The DUF3574 domain-containing protein from Pantoea poses a problem of mixed chemistry. Its largely helical site sets long, charged side chains beside small nonpolar patches, so an antibody must cover the patches while supplying partners for the polar groups it takes away from water.

Target sequence: MMMQTTLWFDLPSSASSAAGWSQFAERDITPHFPSPLTIYDGRGPQGNRKVLVLLHPADRASSESINALRDKFKNRFATQPVTRIDSLVCAAL

Starting antibody Fv: VH: QVQLVQSGAEVKKPGASVKVSCKASGYTFTFYYMHWVRQAPGQGLEWMGNILMGTGYTNYAEKFKNRVTMTRDTSISTAYMELSRLRSDDTAVYYCARDTLSDELLYWGQGTLVTVSS VL: DIVMTQSPLSLPVTPGEPASISCRSSQNLTDDGFPNLLEWYLQKPGQSPQLLIYKISSRASGVPDRFSGSGSGTDFTLKISRVEAEDVGVYYCFQAYEYPYTFGQGTKVEIK

Structure prediction before any mutation:
Amino acid sequence: MMMQTTLWFDLPSSASSAAGWSQFAERDITPHFPSPLTIYDGRGPQGNRKVLVLLHPADRASSESINALRDKFKNRFATQPVTRIDSLVCAAL
Amino acid sequence: QVQLVQSGAEVKKPGASVKVSCKASGYTFTFYYMHWVRQAPGQGLEWMGNILMGTGYTNYAEKFKNRVTMTRDTSISTAYMELSRLRSDDTAVYYCARDTLSDELLYWGQGTLVTVSS
Amino acid sequence: DIVMTQSPLSLPVTPGEPASISCRSSQNLTDDGFPNLLEWYLQKPGQSPQLLIYKISSRASGVPDRFSGSGSGTDFTLKISRVEAEDVGVYYCFQAYEYPYTFGQGTKVEIK
């Protein structure tokens, strides 16, 4: 059994540059989560949204890393929390 | 309370290697990058690279890339920086520093003097 | 590599008077609207560096309000509104905008 976590990263309109998001992904997302992940381009009520979906063990260390990532994004960009959605899943890798 | 305690001073000859340790306490070790910064006598600060303690992912300044290896041992909350093929201009104080979730170097070790002399 | 250039490199001051340190980057650090990863550090004699200012203008915890940071683009300034004897040391600006991260040369502040 694995956990599937979905994170909603809402970008302010002033900070939608491809370089800025790419820097966050390269320094803060990929190094923390070498496991399979997917990032989708999406839309939310406040504009452009990056949606990160990742699979990880259902353990405290993974959850703490995910929450640290949410806090890093909030500290850098937005006043709103990064939405986190967890689902327990059976995954074949 | 966050503390970073480094290993003691070292004297090395040219061509040797040195491995400096930095033991962390008072925080969850695996979340953060540990940075290594050096300072030659009478000179400014020079960033060498960093390591993500949780996964071991590293970034090295190009100047050091072929001579530096940064590692960690999570079981004892310790980061390591090894610099090989030492030269006299590698004489410096080597600091470890931990970043924060706001991307600043808030916590610093006490520094480790490495003297390279022929 | 981003070169960080500080001015002045030596700054003798009289206690109670203001001081100002300039830092210029070789490329725009604020252009993409994203992170303002420009910081100031103080290294007091015989000590490790300590964080003063992060995100250009935010004071680190415990840093007195006589310290302030400002700037945008390529030009950044640290100001001390009233210098005290405990403020002596070497001040460094630092960019964490892109690898490799780089420091300025340092500004030595000392009492006349």

Every structure here, and every gain, loss or tie in binding, is computed rather than measured. Numbering runs sequentially along each chain; H: and L: mark the antibody's heavy and light chains, and unprefixed residues belong to the target.

At the start, CDR-H2 covers Pro31 and His32, H:Leu101 lies across Ala68, Asp71 and Lys72, and H:Asp103 forms salt bridges with Lys72 and Arg76. CDR-L3 gathers around Arg27, while CDR-L1 meets Gly20 and Arg76. Each trial is compared with the reference, the best design so far.

Trial 1 combines H:L52Q, H:Y57T and H:L101Y, and the complex is predicted to be far weaker than the reference. Originally H:Leu52 and H:Tyr57 rest against Pro31, and H:Leu101 hydrogen bonds to Asn75 through its backbone. The variant has no reliable pose, so lost nonpolar cover and crowding by the new tyrosine are only possible explanations.

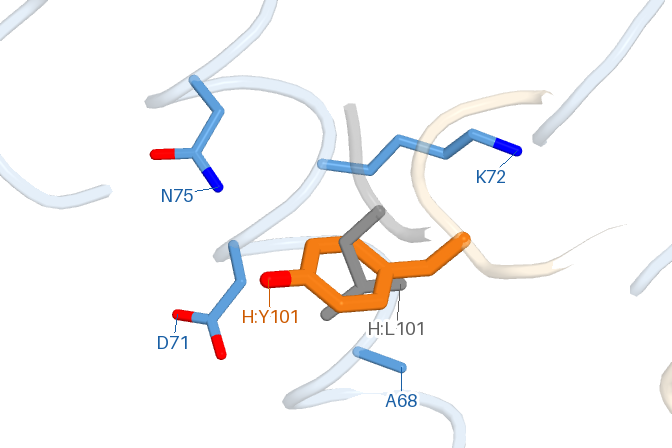
H:L101Y beside Ala68, Asp71, Lys72 and Asn75, with the old side chain gray, the new one orange and target residues blue. Throughout, dashed lines are the polar contacts of just the one model drawn; the description keeps to bonds found in a majority of the models.

In trial 2, the calculations indicate that H:T55Y, H:Y57W and L:Y99E strongly disfavor complex formation. H:Thr55 had hydrogen bonded to the Pro31 backbone, and L:Tyr99 had leaned on Arg27. No dependable pose emerges; larger rings may crowd Pro31, and glutamate may poorly replace an aromatic face against arginine.

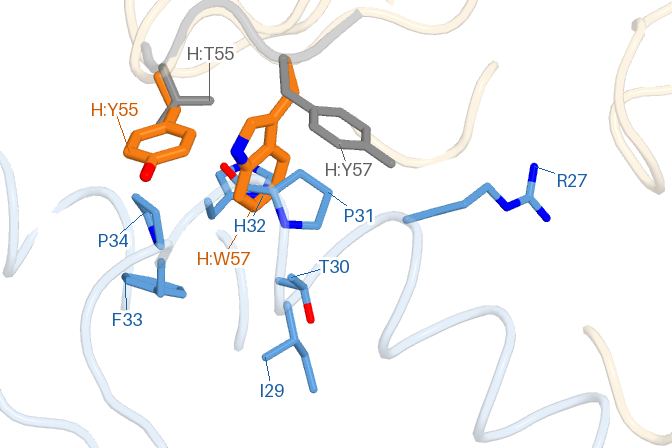
H:T55Y and H:Y57W near Pro31, His32 and Pro34, with the variant laid onto the earlier pose.

If we introduce H:Y57H, L:D32E and L:F34Y in trial 3, predicted binding holds steady. H:His57 keeps the Pro31 contact, and L:Glu32 engages Ser14 and Ser16 where aspartate only grazed the surface. L:Tyr34 trades Arg76 for Ala19, and CDR-H1 gains contacts, but these changes bring no net benefit.

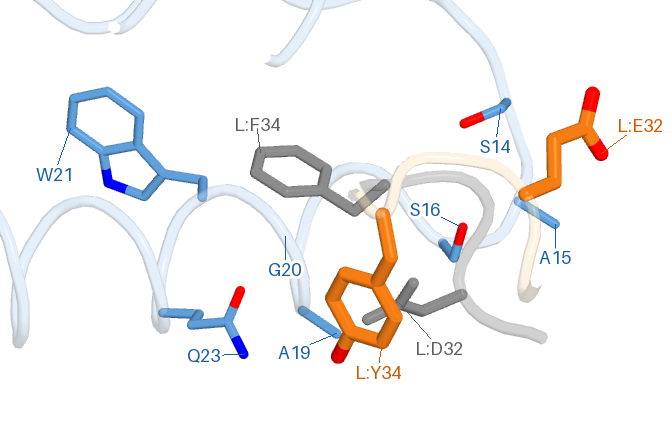
L:F34Y and L:D32E near Ser14, Ser16, Ala19 and Gly20.

Trial 4 brings L:D32E, L:P35A and L:Y97F, which stabilize the modelled complex. L:Ala35 stays against Arg76 and adds a hydrogen bond between their backbones, plausibly because alanine has the amide hydrogen that proline lacks. L:Glu32 makes no lasting contact, and L:Phe97 keeps the backbone bond to Gln23 but not to Arg27. Credit cannot be divided, and all three substitutions enter the reference.

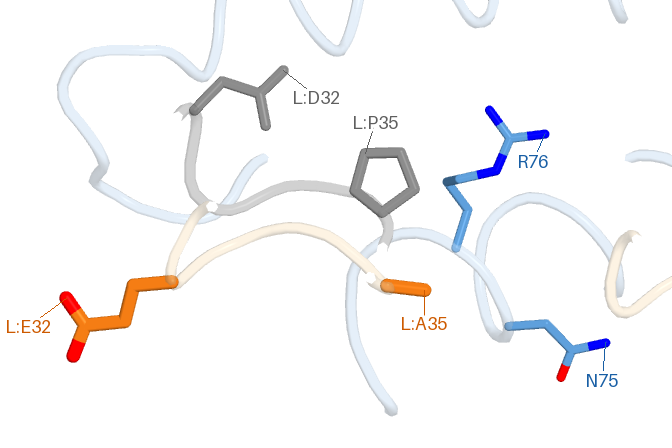
L:D32E and L:P35A with Asn75 and Arg76, the old binder laid onto the new pose.

For H:Y57H alone, in trial 5, predicted affinity stays level. Histidine lies against Pro31 as tyrosine does, suggesting that a smaller flat ring suffices. The H:Ser102 hydrogen bond to Asn75 disappears without evident cost.

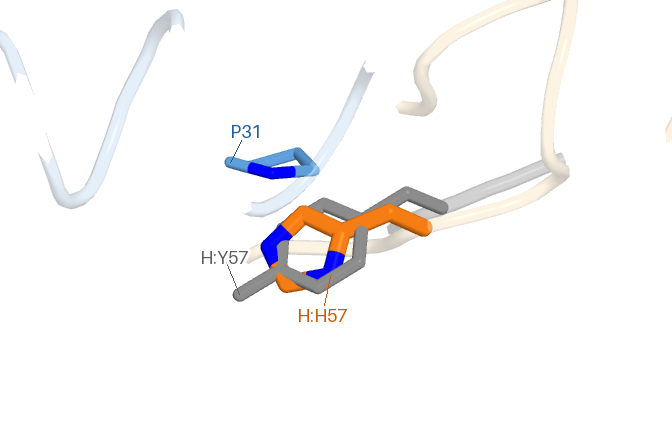
H:Y57H next to Pro31.

The L:F34I variant of trial 6 is expected to bind about as tightly as the reference. L:Phe34 touches Gly20 and Phe77, whereas isoleucine keeps only Phe77. A branched hydrocarbon apparently covers enough of this patch.

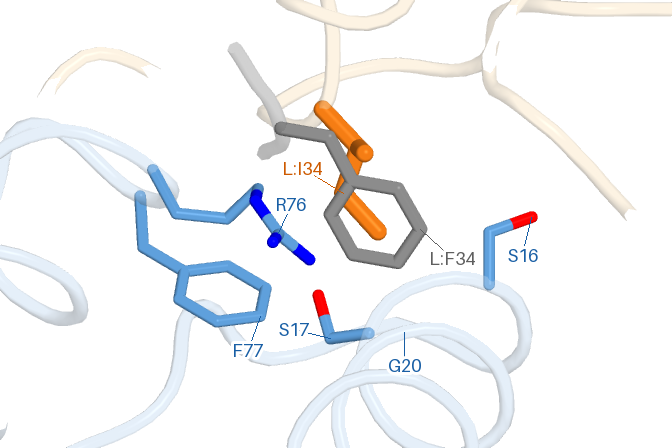
L:F34I near Gly20, Arg76 and Phe77.

In trial 7, L:L37K is calculated to disfavor the complex heavily. L:Leu37 only brushes Arg27 and Arg76, yet lysine leaves the antibody without a credible pose. A positive charge placed near these arginines probably repels them, so even a marginal contact can restrict the choice of side chain.

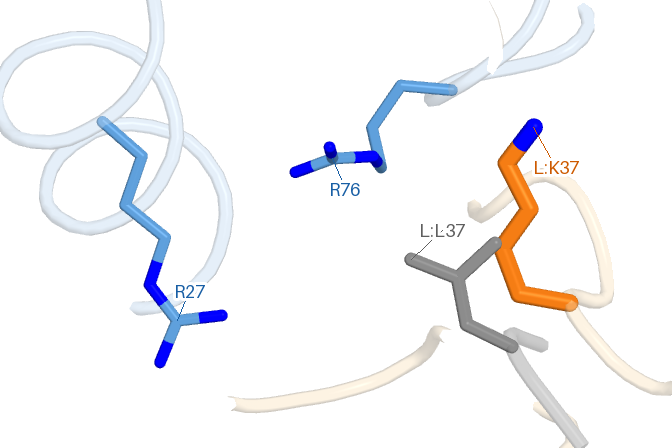
L:L37K near Arg27 and Arg76.

With H:F29D, H:L101M and L:F34Y in trial 8, we see looser predicted binding. H:Phe29 had covered Glu64 and Ala68; aspartate holds neither, perhaps repelled by the glutamate. H:Met101 touches Ala68 and Lys72 but drops the backbone bond to Asn75, and H:Phe31 and H:Ser102 also lose hydrogen bonds. L:Tyr34 keeps phenylalanine's contacts, so suspicion falls on the heavy chain.

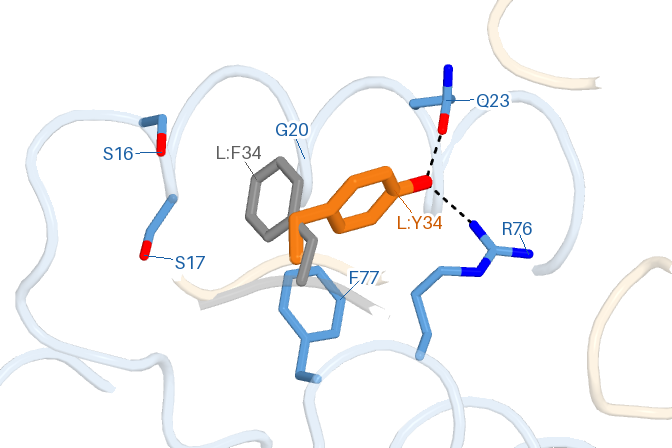
L:F34Y near Gly20, Gln23, Arg76 and Phe77.

Trial 9 makes L:F34S, which destabilizes the computed complex. Serine gives up Gly20 and Phe77, and CDR-H3 loses its hold on Ala68 and Asn75. Set beside the tolerated isoleucine, this suggests that the position needs nonpolar bulk.

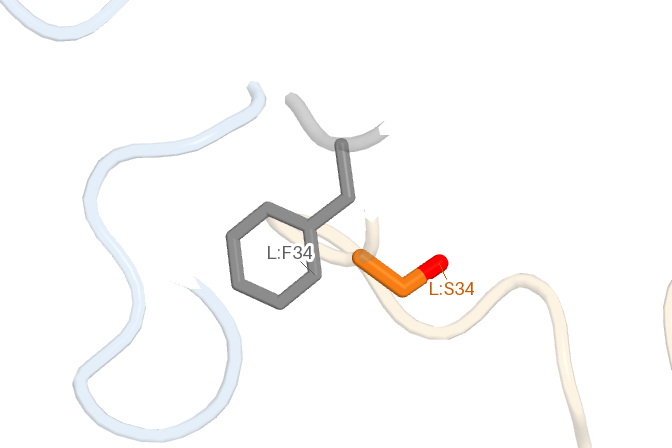
L:F34S with the old binder laid onto the new pose, and no target residue close enough to draw.

For H:L52V, L:D31M and L:A35P in trial 10, expected affinity stays about level. H:Val52 retains Pro31 and His32, L:Met31 loses aspartate's hydrogen bond to Ser16, and L:Pro35 forfeits the backbone bond to Arg76. New contacts of H:Tyr33 with His32 and L:Glu32 with Ser14 may compensate for these and other losses.

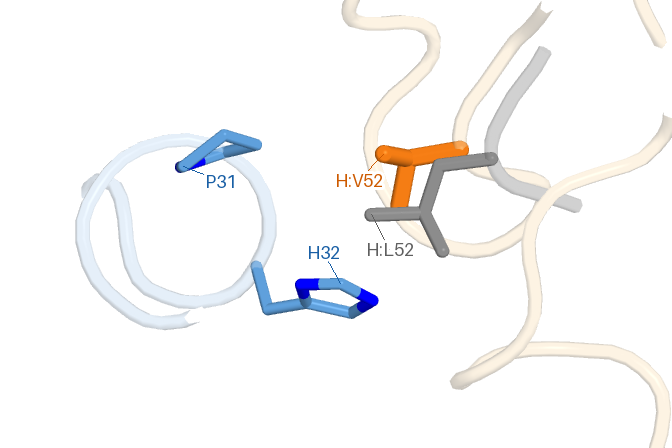
H:L52V beside Pro31 and His32.

Trial 11 combines H:L52T, L:D31M and L:E98Q, and the variant is predicted to bind more tightly than the reference. H:Thr52 keeps His32 but leaves Pro31, and L:Met31 lies against Ser16 in place of a hydrogen bond. L:Gln98 has no steady contact, where glutamate had skimmed Gln23 and Arg27. H:Phe31 gains Phe33 but loses its backbone bond to His32. These exchanges do not clearly explain the gain. All three substitutions are carried forward.

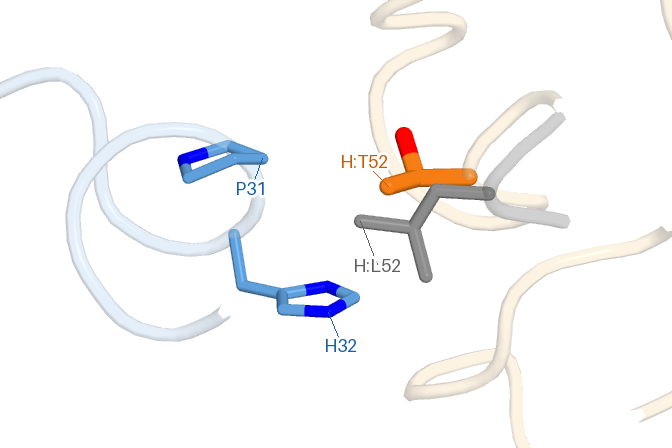
H:L52T beside Pro31 and His32.

In trial 12, the calculations weigh strongly against L:E32D, L:A35Q and L:L37R. In the reference, L:Glu32 now engages Ser14 and L:Ala35 bonds to Arg76, but the variant finds no trustworthy pose. As with lysine, a positive charge at L:37 is the likely problem, although the other substitutions may contribute.

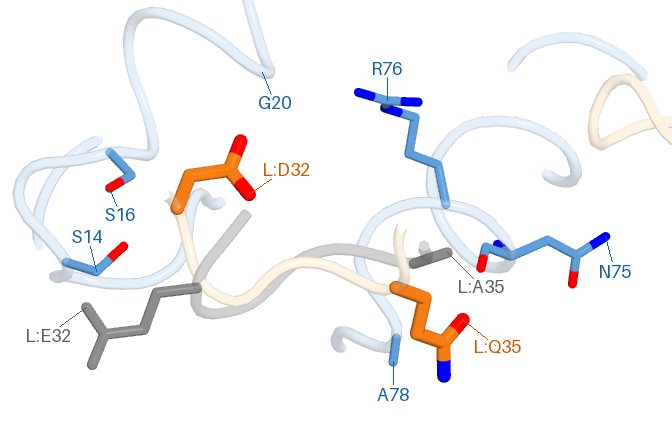
L:A35Q and L:E32D near Ser14, Ser16, Asn75 and Arg76.

If we introduce L:F34Y alone in trial 13, predicted binding tightens. Phenylalanine touches Pro12, Ser16, Ser17, Gly20 and Phe77. Tyrosine keeps Gly20 and Phe77 and now both contacts and hydrogen bonds to Gln23 and Arg76, while L:Phe97 regains its backbone bond to Arg27. The added hydroxyl presumably anchors the ring. Those tyrosine bonds are absent in trials 3 and 8, so the benefit appears to depend on the surrounding residues. This variant becomes the reference.

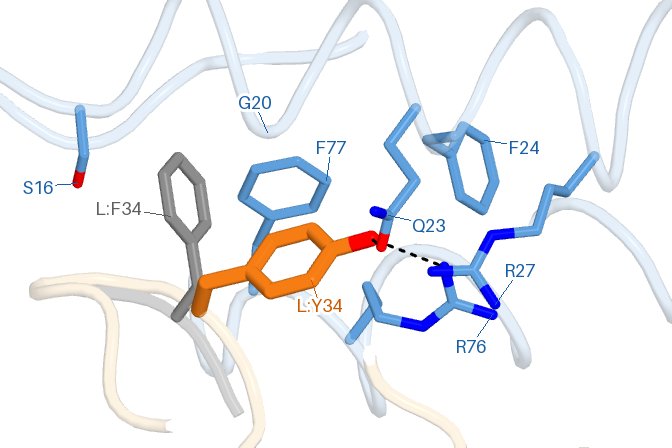
L:F34Y among Gly20, Gln23, Arg76 and Phe77.

Trial 14 applies H:T100I, L:E32T and L:F97L, which destabilize the modelled complex. H:Ile100 remains on the fringe of Lys72, L:Thr32 keeps Ser16 but loses Ser14, and L:Leu97 loses the backbone bond to Arg27. H:Leu101 also shifts from Ala68 and Asn75 to Asp71. A new salt bridge from H:Asp103 to Arg27 and a hydrogen bond from L:Lys55 to Asn75 apparently fail to compensate.

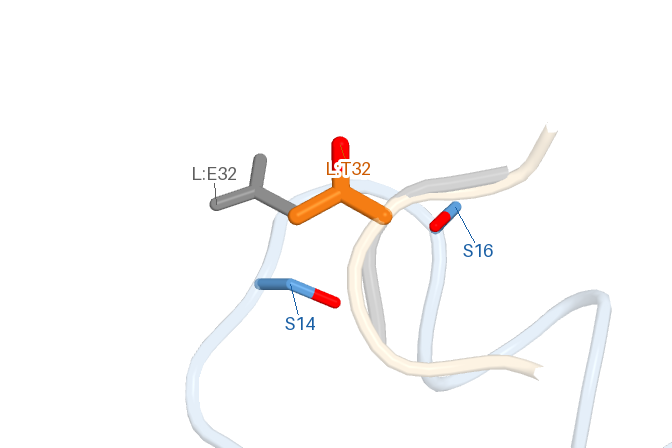
L:E32T beside Ser14 and Ser16.

For L:M31L in trial 15, computed affinity is essentially unchanged. Leucine keeps methionine's contact with Ser16 and adds Ala19, while H:Leu101 picks up Lys72. Either nonpolar side chain seems adequate, and additional contacts need not mean additional stability.

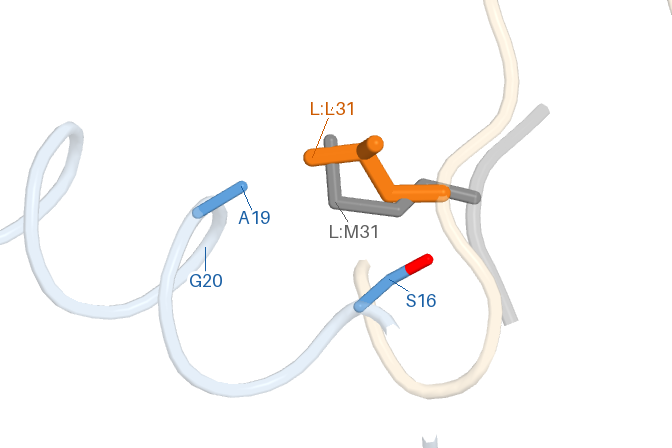
L:M31L near Ser16, Ala19 and Gly20.

Trial 16 returns to H:Y57H, and the variant is predicted to bind about as tightly as the reference. Histidine again takes tyrosine's place against Pro31, supporting the inference that either ring serves.

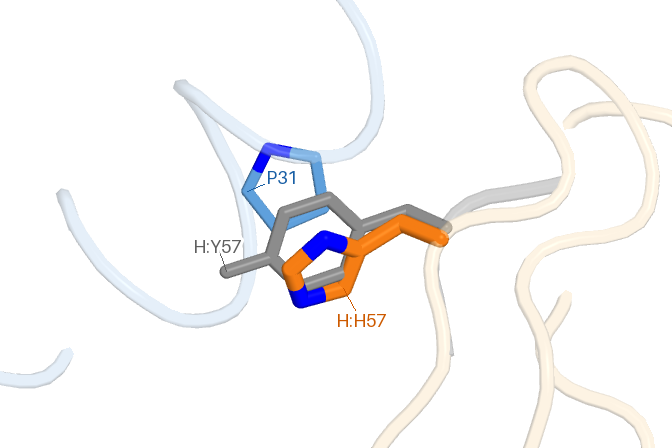
H:Y57H beside Pro31.

In trial 17, H:T52V is calculated to disfavor complex formation sharply. H:Thr52 touches Pro31 and His32 in this reference, whereas valine keeps only His32. H:Phe29 and H:Leu101 also release Ala68, and H:Ser102 releases Asn75. Swapping a hydroxyl for a methyl may shift how the heavy chain sits, but no threonine hydrogen bond to the target explains it. Valine is tolerated in trial 10, so the preference seems to depend on context.

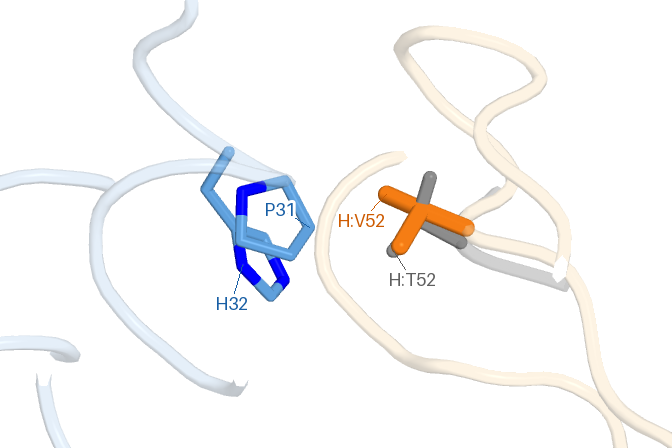
H:T52V beside Pro31 and His32.

The best design overall comes from trial 13 and is predicted to bind far better than the start, with a confidently modelled interface. It carries H:L52T, L:D31M, L:D32E, L:F34Y, L:P35A, L:Y97F and L:E98Q.

Final antibody Fv: VH: QVQLVQSGAEVKKPGASVKVSCKASGYTFTFYYMHWVRQAPGQGLEWMGNITMGTGYTNYAEKFKNRVTMTRDTSISTAYMELSRLRSDDTAVYYCARDTLSDELLYWGQGTLVTVSS VL: DIVMTQSPLSLPVTPGEPASISCRSSQNLTMEGYANLLEWYLQKPGQSPQLLIYKISSRASGVPDRFSGSGSGTDFTLKISRVEAEDVGVYYCFQAFQYPYTFGQGTKVEIK

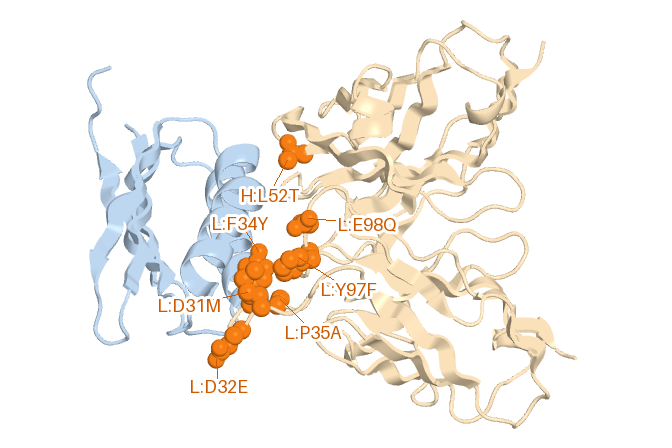
The final complex, with the target pale blue, the binder pale orange and side chains that differ from the start as orange spheres.

For this target, the predictions favor nonpolar cover joined to well-placed hydrogen bonds. The clearest choices, in the final setting, are tyrosine at L:34, spanning Gly20, Gln23, Arg76 and Phe77, and threonine at H:52 against Pro31 and His32. Tyrosine or histidine suits H:57, and methionine or leucine suits L:31. L:Ala35 and L:Glu32 supply backbone bonds to Arg76 and the Ser14 region, though neither is tested alone.

The favored designs also keep H:Phe29, H:Phe31 and H:Leu101 around Ala68, H:Thr55 bonded to Pro31, the acidic H:Asp103 facing Lys72 and Arg76, and the aromatic CDR-L3 around Arg27. The predictions argue against positive charge at L:37, a small polar residue at L:34 and valine at H:52 in the final design. More tentatively, they discourage an acid at H:29 or L:99 and bulkier rings crowded around Pro31.